# A minibinder for a bacterial response regulator

The target is a response regulator transcription factor from Alphaproteobacteria, possibly a single domain of it. Its site is a largely hydrophobic helical face with an adjoining loop, which a 68-residue minibinder covers with a helix, loops and β-strands.

Target sequence: MPGHHQRVLIVDDDKAVREALEFALRLQGFCVRVYSGGQELLAGGDLDTAGCVIVDDRMPDMDGLELIDQLRRRAIPVPAILMTSHVTDRLQAQAAVAGVQVVLEKPFLENALAASIQTILGAPDCLPGT

Starting binder: SPSAFDPQIDYLKKNGFLEEFVRLEDNTFIAKMKNGKTYRGKMRKAEDDDDDDDDNAYLEIEEEIEEN

Predicted complex (target, then binder):
């Protein structure tokens, strides 16, 4: 069903960032799940309902591009947004090869993350309790 | 402690989500978001999932406030 692929999965090793993004995006009506790293995401089980994955570029055990590569190797085509503190031509090229939908540089401009998610998913439509 | 919430509040302000955050009594907050909406909520800690440190702090929305 179209609305069933509306979940936003956020992968970031910084707890304050996970809490902040979960709070902000849920207020905008997105269904959000957060993960502390790539291994937790891959072991979880929310991937079959995911409409979008937001991944931090640098993480201790598995970098963001490595995680996206793992998703593609598993035939999981979920759109991915890569968050990074510094965008370079090399990163953009690597992200394009990995199939990243959007690369966003932190700190985000006003509402830029939510706008990117809306471009991928359309209007937020998270039902209570789901 | 109140300082446990500072990192996530600072991140929200820095990254274009939050315009204003006001702490009230009883761990109550008022948050004005950049989208123009204002909310009241509680600053809470998750009860005991192994360590009782400030890392388990989260913000819970109670209601949207209509402003006039």
């Amino acid at each position: 069903m179209p609305g069933h692929h509306q979940r936003v999965l956020i992968v970031d090793d910084d707890k304050a960032v996970r809490e902040a993004l979960e709070f902000a995006l849920r207020l905008q009506g997105f269904c959000v799940r957060v993960y502390s790293g790539g291994q937790e995401l891959l072991a979880g089980g929310d991937l079959d309902t995911a409409g979008c994955v937001i991944v931090d570029d640098r993480m201790p055990d598995m970098d963001g591009l490595e995680l996206i590569d793992q998703l593609r190797r598993r035939a999981i085509p979920v759109p991915a947004i890569l968050m990074t503190s510094h965008v370079t031509d090399r990163l953009q090229a690597q992200a394009a090869v990995a199939g990243v939908q959007v690369v966003l540089e932190k700190p985000f401009l006003e509402n830029a993350l939510a706008a990117s998610i809306q471009t991928i998913l359309g209007a937020p439509d998270c039902l209570p309790g789901t | 402690s109140p300082s446990a919430f500072d990192p996530q509040i600072d991140y929200l302000k820095k990254n274009g989500f939050l315009e204003e955050f006001v702490r009230l009594e009883d761990n109550t907050f008022i948050a004005k978001m950049k989208n123009g909406k204002t909310y009241r909520g509680k600053m809470r800690k998750a009860e005991d999932d192994d360590d009782d440190d400030d890392d388990n702090a989260y913000l819970e929305i109670e209601e949207e406030i209509e402003e006039n």

The target's helix presents Ala16, Val17, Ala20, Leu21, Phe23, Ala24 and Leu27, and its loop runs from Lys106 to Glu110. All structures and binding changes here are computational predictions, not measurements. Each round modifies the baseline, the best design up to that point. Replacements are always in the binder.

## Strand 4 and helix 1

Round 1 changes leucine 59 to tryptophan, in strand 4, where the leucine rests against target Phe23. Predicted binding is much weaker. Tryptophan still reaches Phe23 and binder Gln8 gains a hydrogen bond to target Glu19, but binder Met33 loses Phe23. The bulky indole probably crowds this cluster.

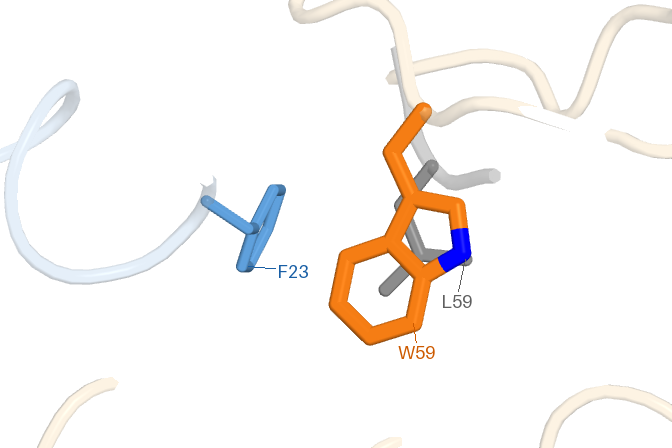
Leucine 59 to tryptophan beside Phe23, with the old side chain gray, the new one orange and target residues blue. The close-ups each come from a single predicted structure, whose polar contacts are dashed; a bond that most other predictions lack is treated as absent in the text.

Round 2 changes tyrosine 11 to phenylalanine, at a helix 1 position lying over target Val17, Ala20 and Leu21. The variant is a better predicted binder and becomes the baseline. The ring keeps the same partners, so the likely benefit is that this nonpolar patch no longer has to accommodate a hydroxyl.

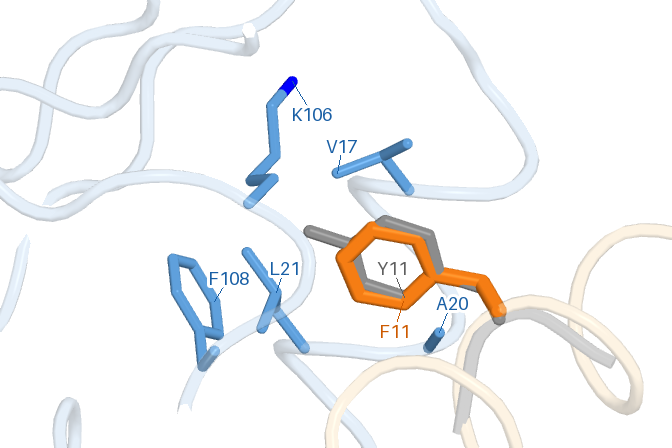
Tyrosine 11 to phenylalanine, with target Val17, Ala20, Leu21, Lys106 and Phe108.

Round 3 takes leucine 59 to arginine, again at the contact with target Phe23. The design ranks far lower. Arginine only grazes target Glu19, and the binder shifts, forming new contacts elsewhere while Asp55 loses its backbone hydrogen bond to target Lys15. A long, charged side chain seems a poor substitute for compact hydrophobic packing.

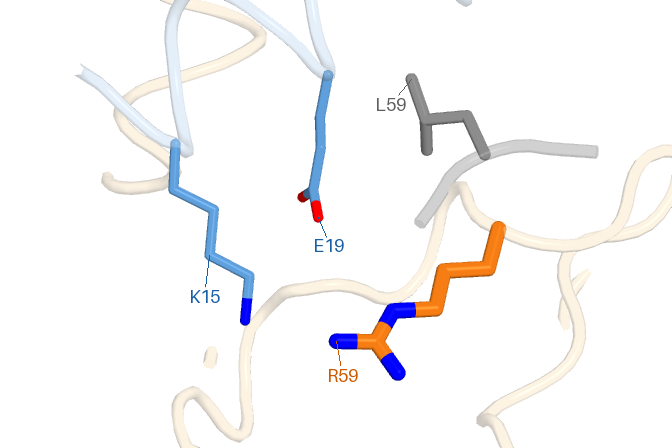
Leucine 59 to arginine near target Lys15 and Glu19, with the old binder overlaid on the new pose.

In round 4, the replacement is phenylalanine 11 to proline, at the ring covering target Val17, Ala20 and Leu21. It is predicted to impair binding severely, and no reliable binding mode emerges. Proline removes the aromatic surface and probably distorts the helix too.

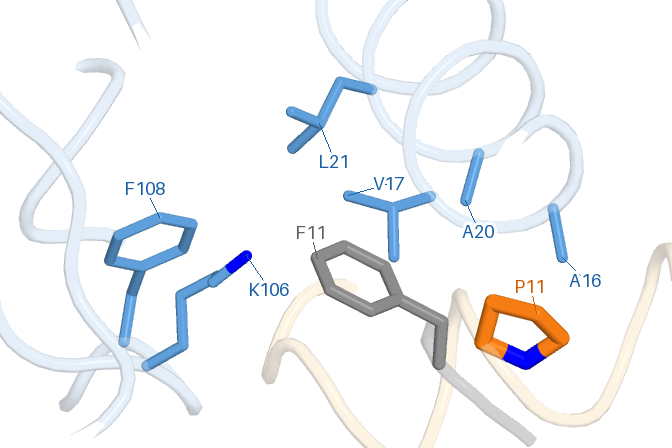
Phenylalanine 11 to proline, with target residues including Val17, Ala20 and Leu21.

Round 5 changes lysine 14 to glutamine, where helix 1 just brushes target Pro107 and Phe108. The replacement is predicted to be neutral, and the baseline stays. Glutamine is equally peripheral, suggesting that the charge matters little.

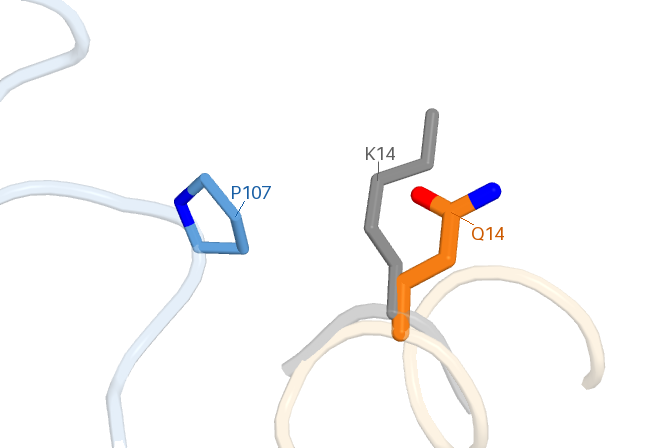
Lysine 14 to glutamine beside target Pro107.

Round 6 combines phenylalanine 17 to lysine with leucine 59 to valine. The loop phenylalanine nestles among target Leu21, Ala24, Phe108 and Leu113, while the leucine meets Phe23. This is a far poorer predicted binder, with no dependable placement on the target. Putting a charge in a hydrophobic hollow or shortening the contact to Phe23 could each be responsible.

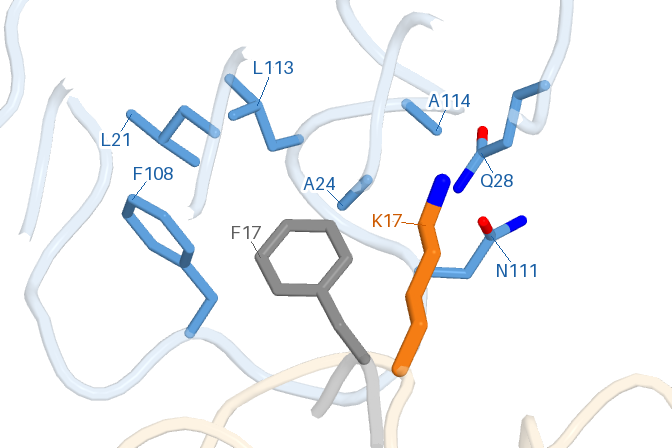
Phenylalanine 17 to lysine, overlaid on the earlier pose, with target residues including Leu21, Ala24, Phe108 and Leu113.

## Around the target's Phe108 loop and the binder's rim

Round 7 pairs proline 7 to lysine, in helix 1, with glycine 16 to asparagine, in the following loop. The proline lightly touches target Ala16, and the glycine skims Phe108, Glu110 and Asn111. Predicted binding is stronger, and both replacements enter the baseline. Lysine lies against Ala16, while asparagine hydrogen-bonds to the Phe108 backbone and contacts Glu110. Binder Gln8 trades target Ala20 for Glu19. This round alone cannot apportion the gain.

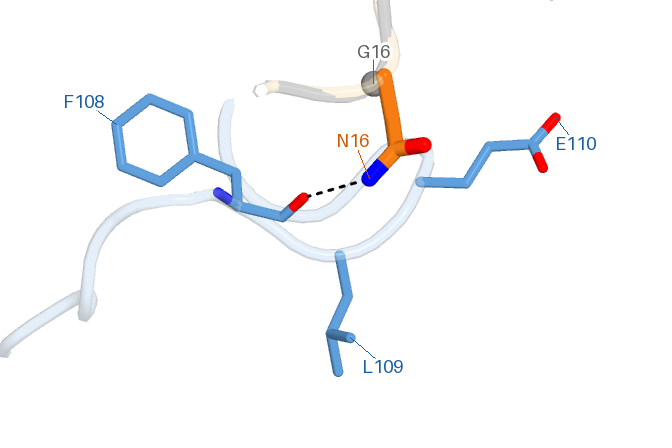
Glycine 16 to asparagine, with target Phe108, Leu109 and Glu110.

Round 8 changes asparagine 15 to tyrosine and isoleucine 61 to tyrosine. The asparagine, in helix 1, contacts target Pro107 and Phe108 and hydrogen-bonds to the latter's backbone; the isoleucine, in strand 4, bridges Phe23 and Leu27. The pair is predicted to be strongly deleterious. Tyr15 reaches target Val17, Leu21, Lys106 and Phe108 but lacks the hydrogen bond, and Tyr61 retains only Leu27. Binder Phe11 leaves target Ala20 and Leu21 for Asp14 and Ala16. Either new ring may be too large for its place.

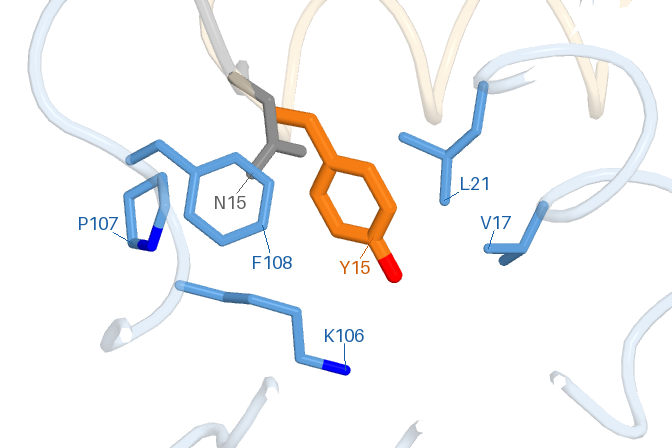
Asparagine 15 to tyrosine, with target Val17, Leu21, Lys106, Pro107 and Phe108.

Round 9 changes aspartate 51 to proline, at a loop position without lasting target contact. The design ranks about level, leaving the baseline in place. Proline also stays clear of the target. Binder Lys7 loses target Ala16, so that contact appears dispensable.

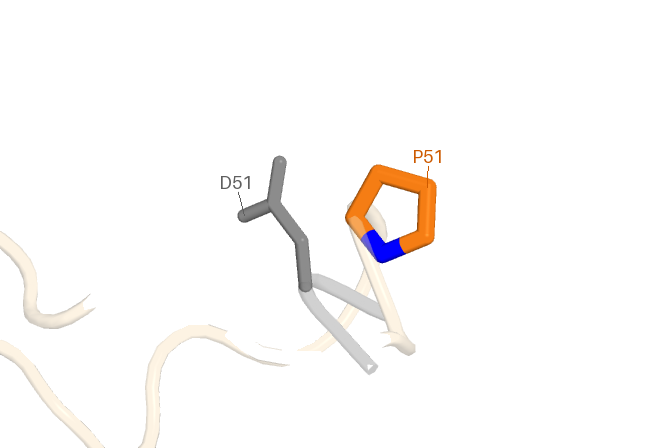
Aspartate 51 to proline, with no target residue close enough to draw.

Round 10 joins asparagine 15 to lysine with tyrosine 58 to glutamate. The asparagine sits against target Pro107 and bonds to the Phe108 backbone, whereas the strand 4 tyrosine scarcely reaches Glu19. Predicted binding is far weaker, and the complex cannot be modelled with confidence. Losing the asparagine's fit is a plausible cause, as in round 8, but a new negative charge near Glu19 could also contribute.

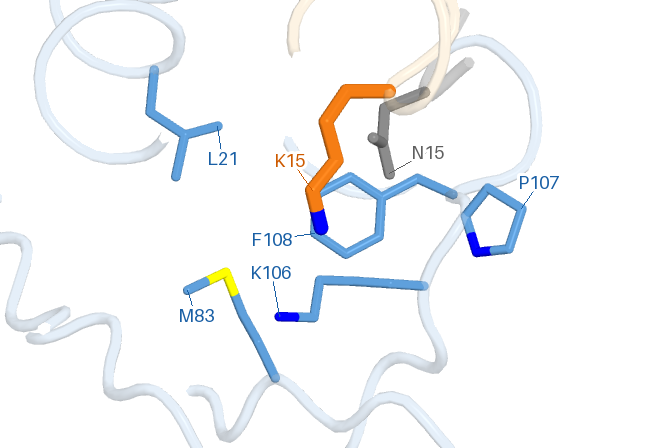
Asparagine 15 to lysine, overlaid on the earlier pose, with target residues including Lys106, Pro107 and Phe108.

In round 11, alanine 57 to glycine alters a strand 4 residue in faint contact with target Glu19. Predicted binding is essentially unchanged, as is the contact, so the methyl group seems to add little. The baseline keeps alanine.

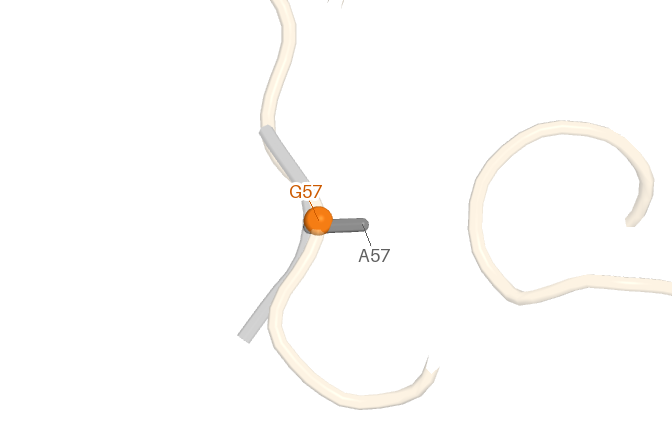
Alanine 57 to glycine, with no target residue near enough to show.

Round 12 returns asparagine 16 to glycine, at the residue that bonds to the target's Phe108 backbone and touches Glu110. The reversal is predicted to be neutral, and the baseline retains asparagine. Glycine only skims the target loop, so the hydrogen bond appears optional. This points to position 7 as the main source of the round 7 gain, perhaps because removing proline favors the helix, since the Ala16 contact does not explain it.

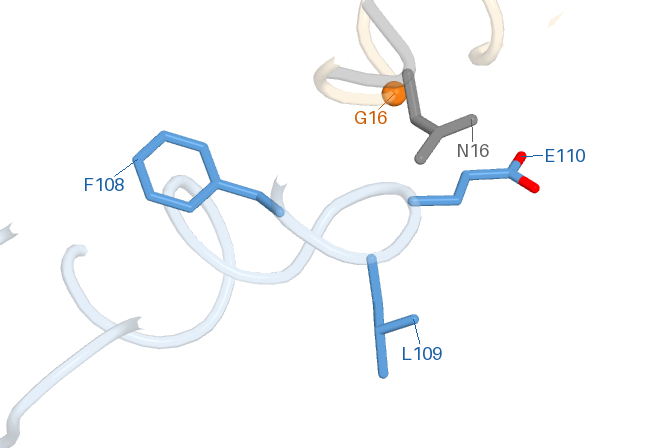
Asparagine 16 to glycine beside target Phe108, Leu109 and Glu110.

## The Phe23 face and outlying positions

Round 13 combines glutamine 8 to tyrosine with lysine 34 to tyrosine. The glutamine, in helix 1, meets target Ala16 and Glu19, and the loop lysine lies against Glu110. The variant is a poorer predicted binder. Tyr8 touches target Glu19, Ala20 and Phe23, while binder Phe29 loses Phe23; Tyr34 stays on Glu110. Disturbed packing or the loss of a positive charge beside Glu110 might account for the decline.

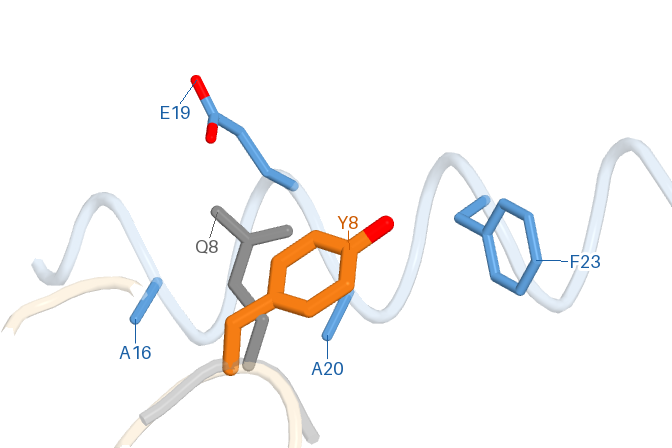
Glutamine 8 to tyrosine, with target Ala16, Glu19, Ala20 and Phe23.

Round 14 changes asparagine 35 to aspartate and alanine 46 to aspartate, both loop positions with no persistent target contact. The design ranks much like the baseline and is not adopted. Neither aspartate engages the target, which probably explains the tolerance.

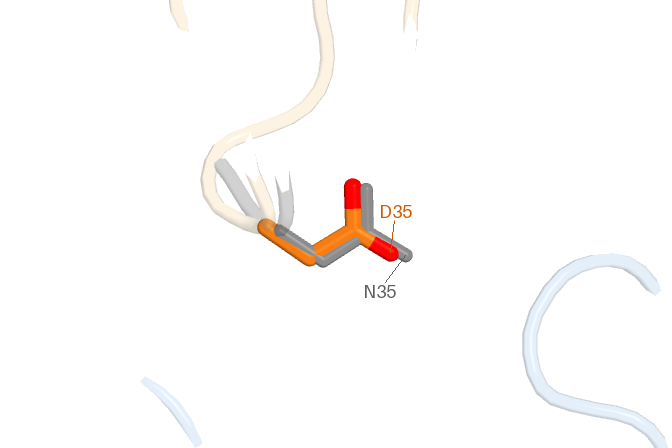
Asparagine 35 to aspartate, with no target residue within drawing range.

Round 15 changes methionine 33 to tyrosine, where strand 2 covers target Phe23 and Leu27. The replacement is predicted to impair binding greatly. Tyrosine contacts target Ala24, Leu27 and Gln28, and hydrogen-bonds to both Gln28 and the Ala24 backbone, but it leaves Phe23. The new polar bonds apparently cannot repay the loss of methionine's flexible, nonpolar fit.

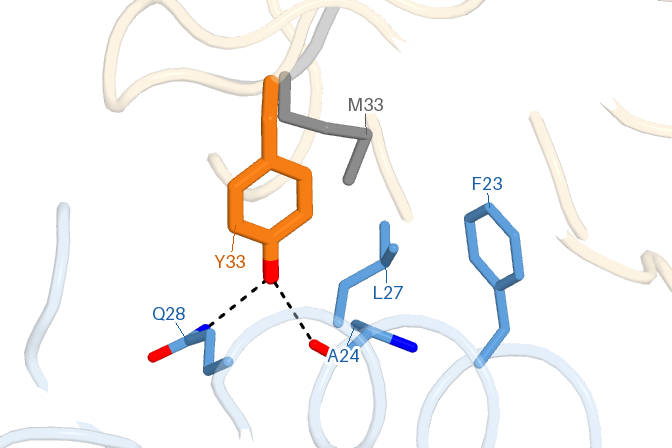
Methionine 33 to tyrosine, with target Phe23, Ala24, Leu27 and Gln28.

Round 16 brings together alanine 46 to aspartate and aspartate 51 to proline, at loop sites that make no consistent contact with the target. Predicted binding hardly changes, and the baseline stands. The new residues likewise remain off the interface.

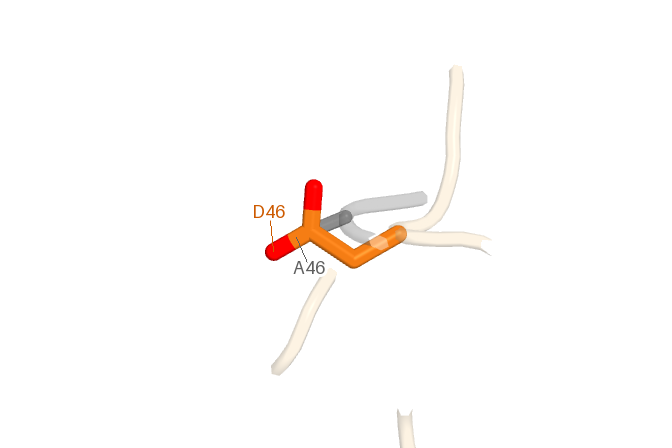
Alanine 46 to aspartate, with no target residue close enough to appear.

In round 17, leucine 12 to tyrosine alters the helix 1 residue seated against target Ala20 and Phe23. The design ranks far lower, and its position on the target becomes uncertain. The space between the helices is probably too tight and nonpolar for a phenol ring.

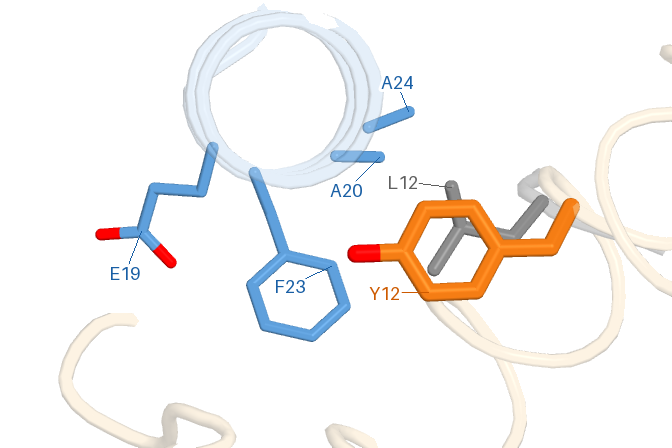
Leucine 12 to tyrosine, with target Glu19, Ala20, Phe23 and Ala24.

Round 18 takes lysine 14 to isoleucine, at the glancing contact with target Pro107 and Phe108. The replacement is predicted to be neutral and is not kept. Isoleucine settles against Pro107, but this edge seems as indifferent to a hydrophobic side chain as it is to glutamine.

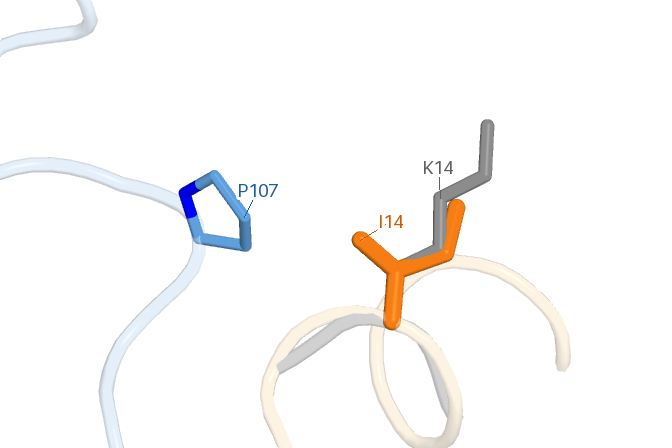
Lysine 14 to isoleucine beside target Pro107.

## The assembled interface

The best design is the baseline from round 7, carrying proline 7 to lysine, tyrosine 11 to phenylalanine and glycine 16 to asparagine. It is a far better predicted binder than the starting design, with a confidently modelled interface.

Final binder: SPSAFDKQIDFLKKNNFLEEFVRLEDNTFIAKMKNGKTYRGKMRKAEDDDDDDDDNAYLEIEEEIEEN

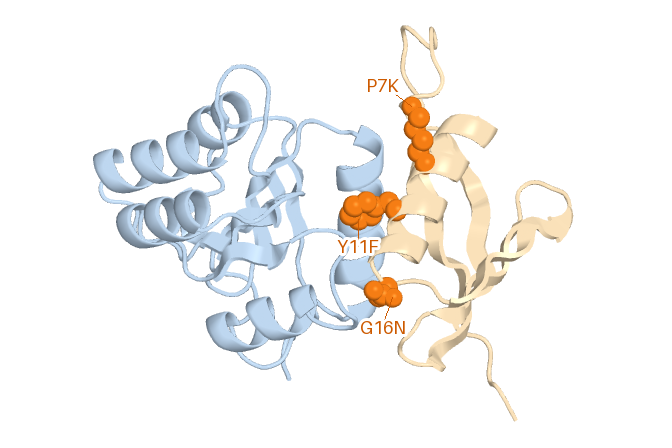
The final complex, with the target pale blue, the binder pale orange and the side chains that differ from the start as orange spheres.

## What the target wants

The predictions favor a closely fitted hydrophobic surface. Binder position 11 prefers phenylalanine over the target's Val17, Ala20 and Leu21. Around target Phe23, the binder's moderately sized, nonpolar Leu12, Met33 and Leu59 are best retained. Binder Phe17 in its hydrophobic hollow, Ile61 over target Leu27 and Asn15 bonded to the target's Phe108 backbone also look important, although each is tested only alongside another replacement.

At the edge, lysine appears preferable to proline at binder position 7, while positions 14, 16, 35, 46, 51 and 57 tolerate the alternatives tried. The predictions disfavor proline at position 11, charges in the hydrophobic core, and larger aromatic rings crowded around target Phe23, even when they bring new hydrogen bonds.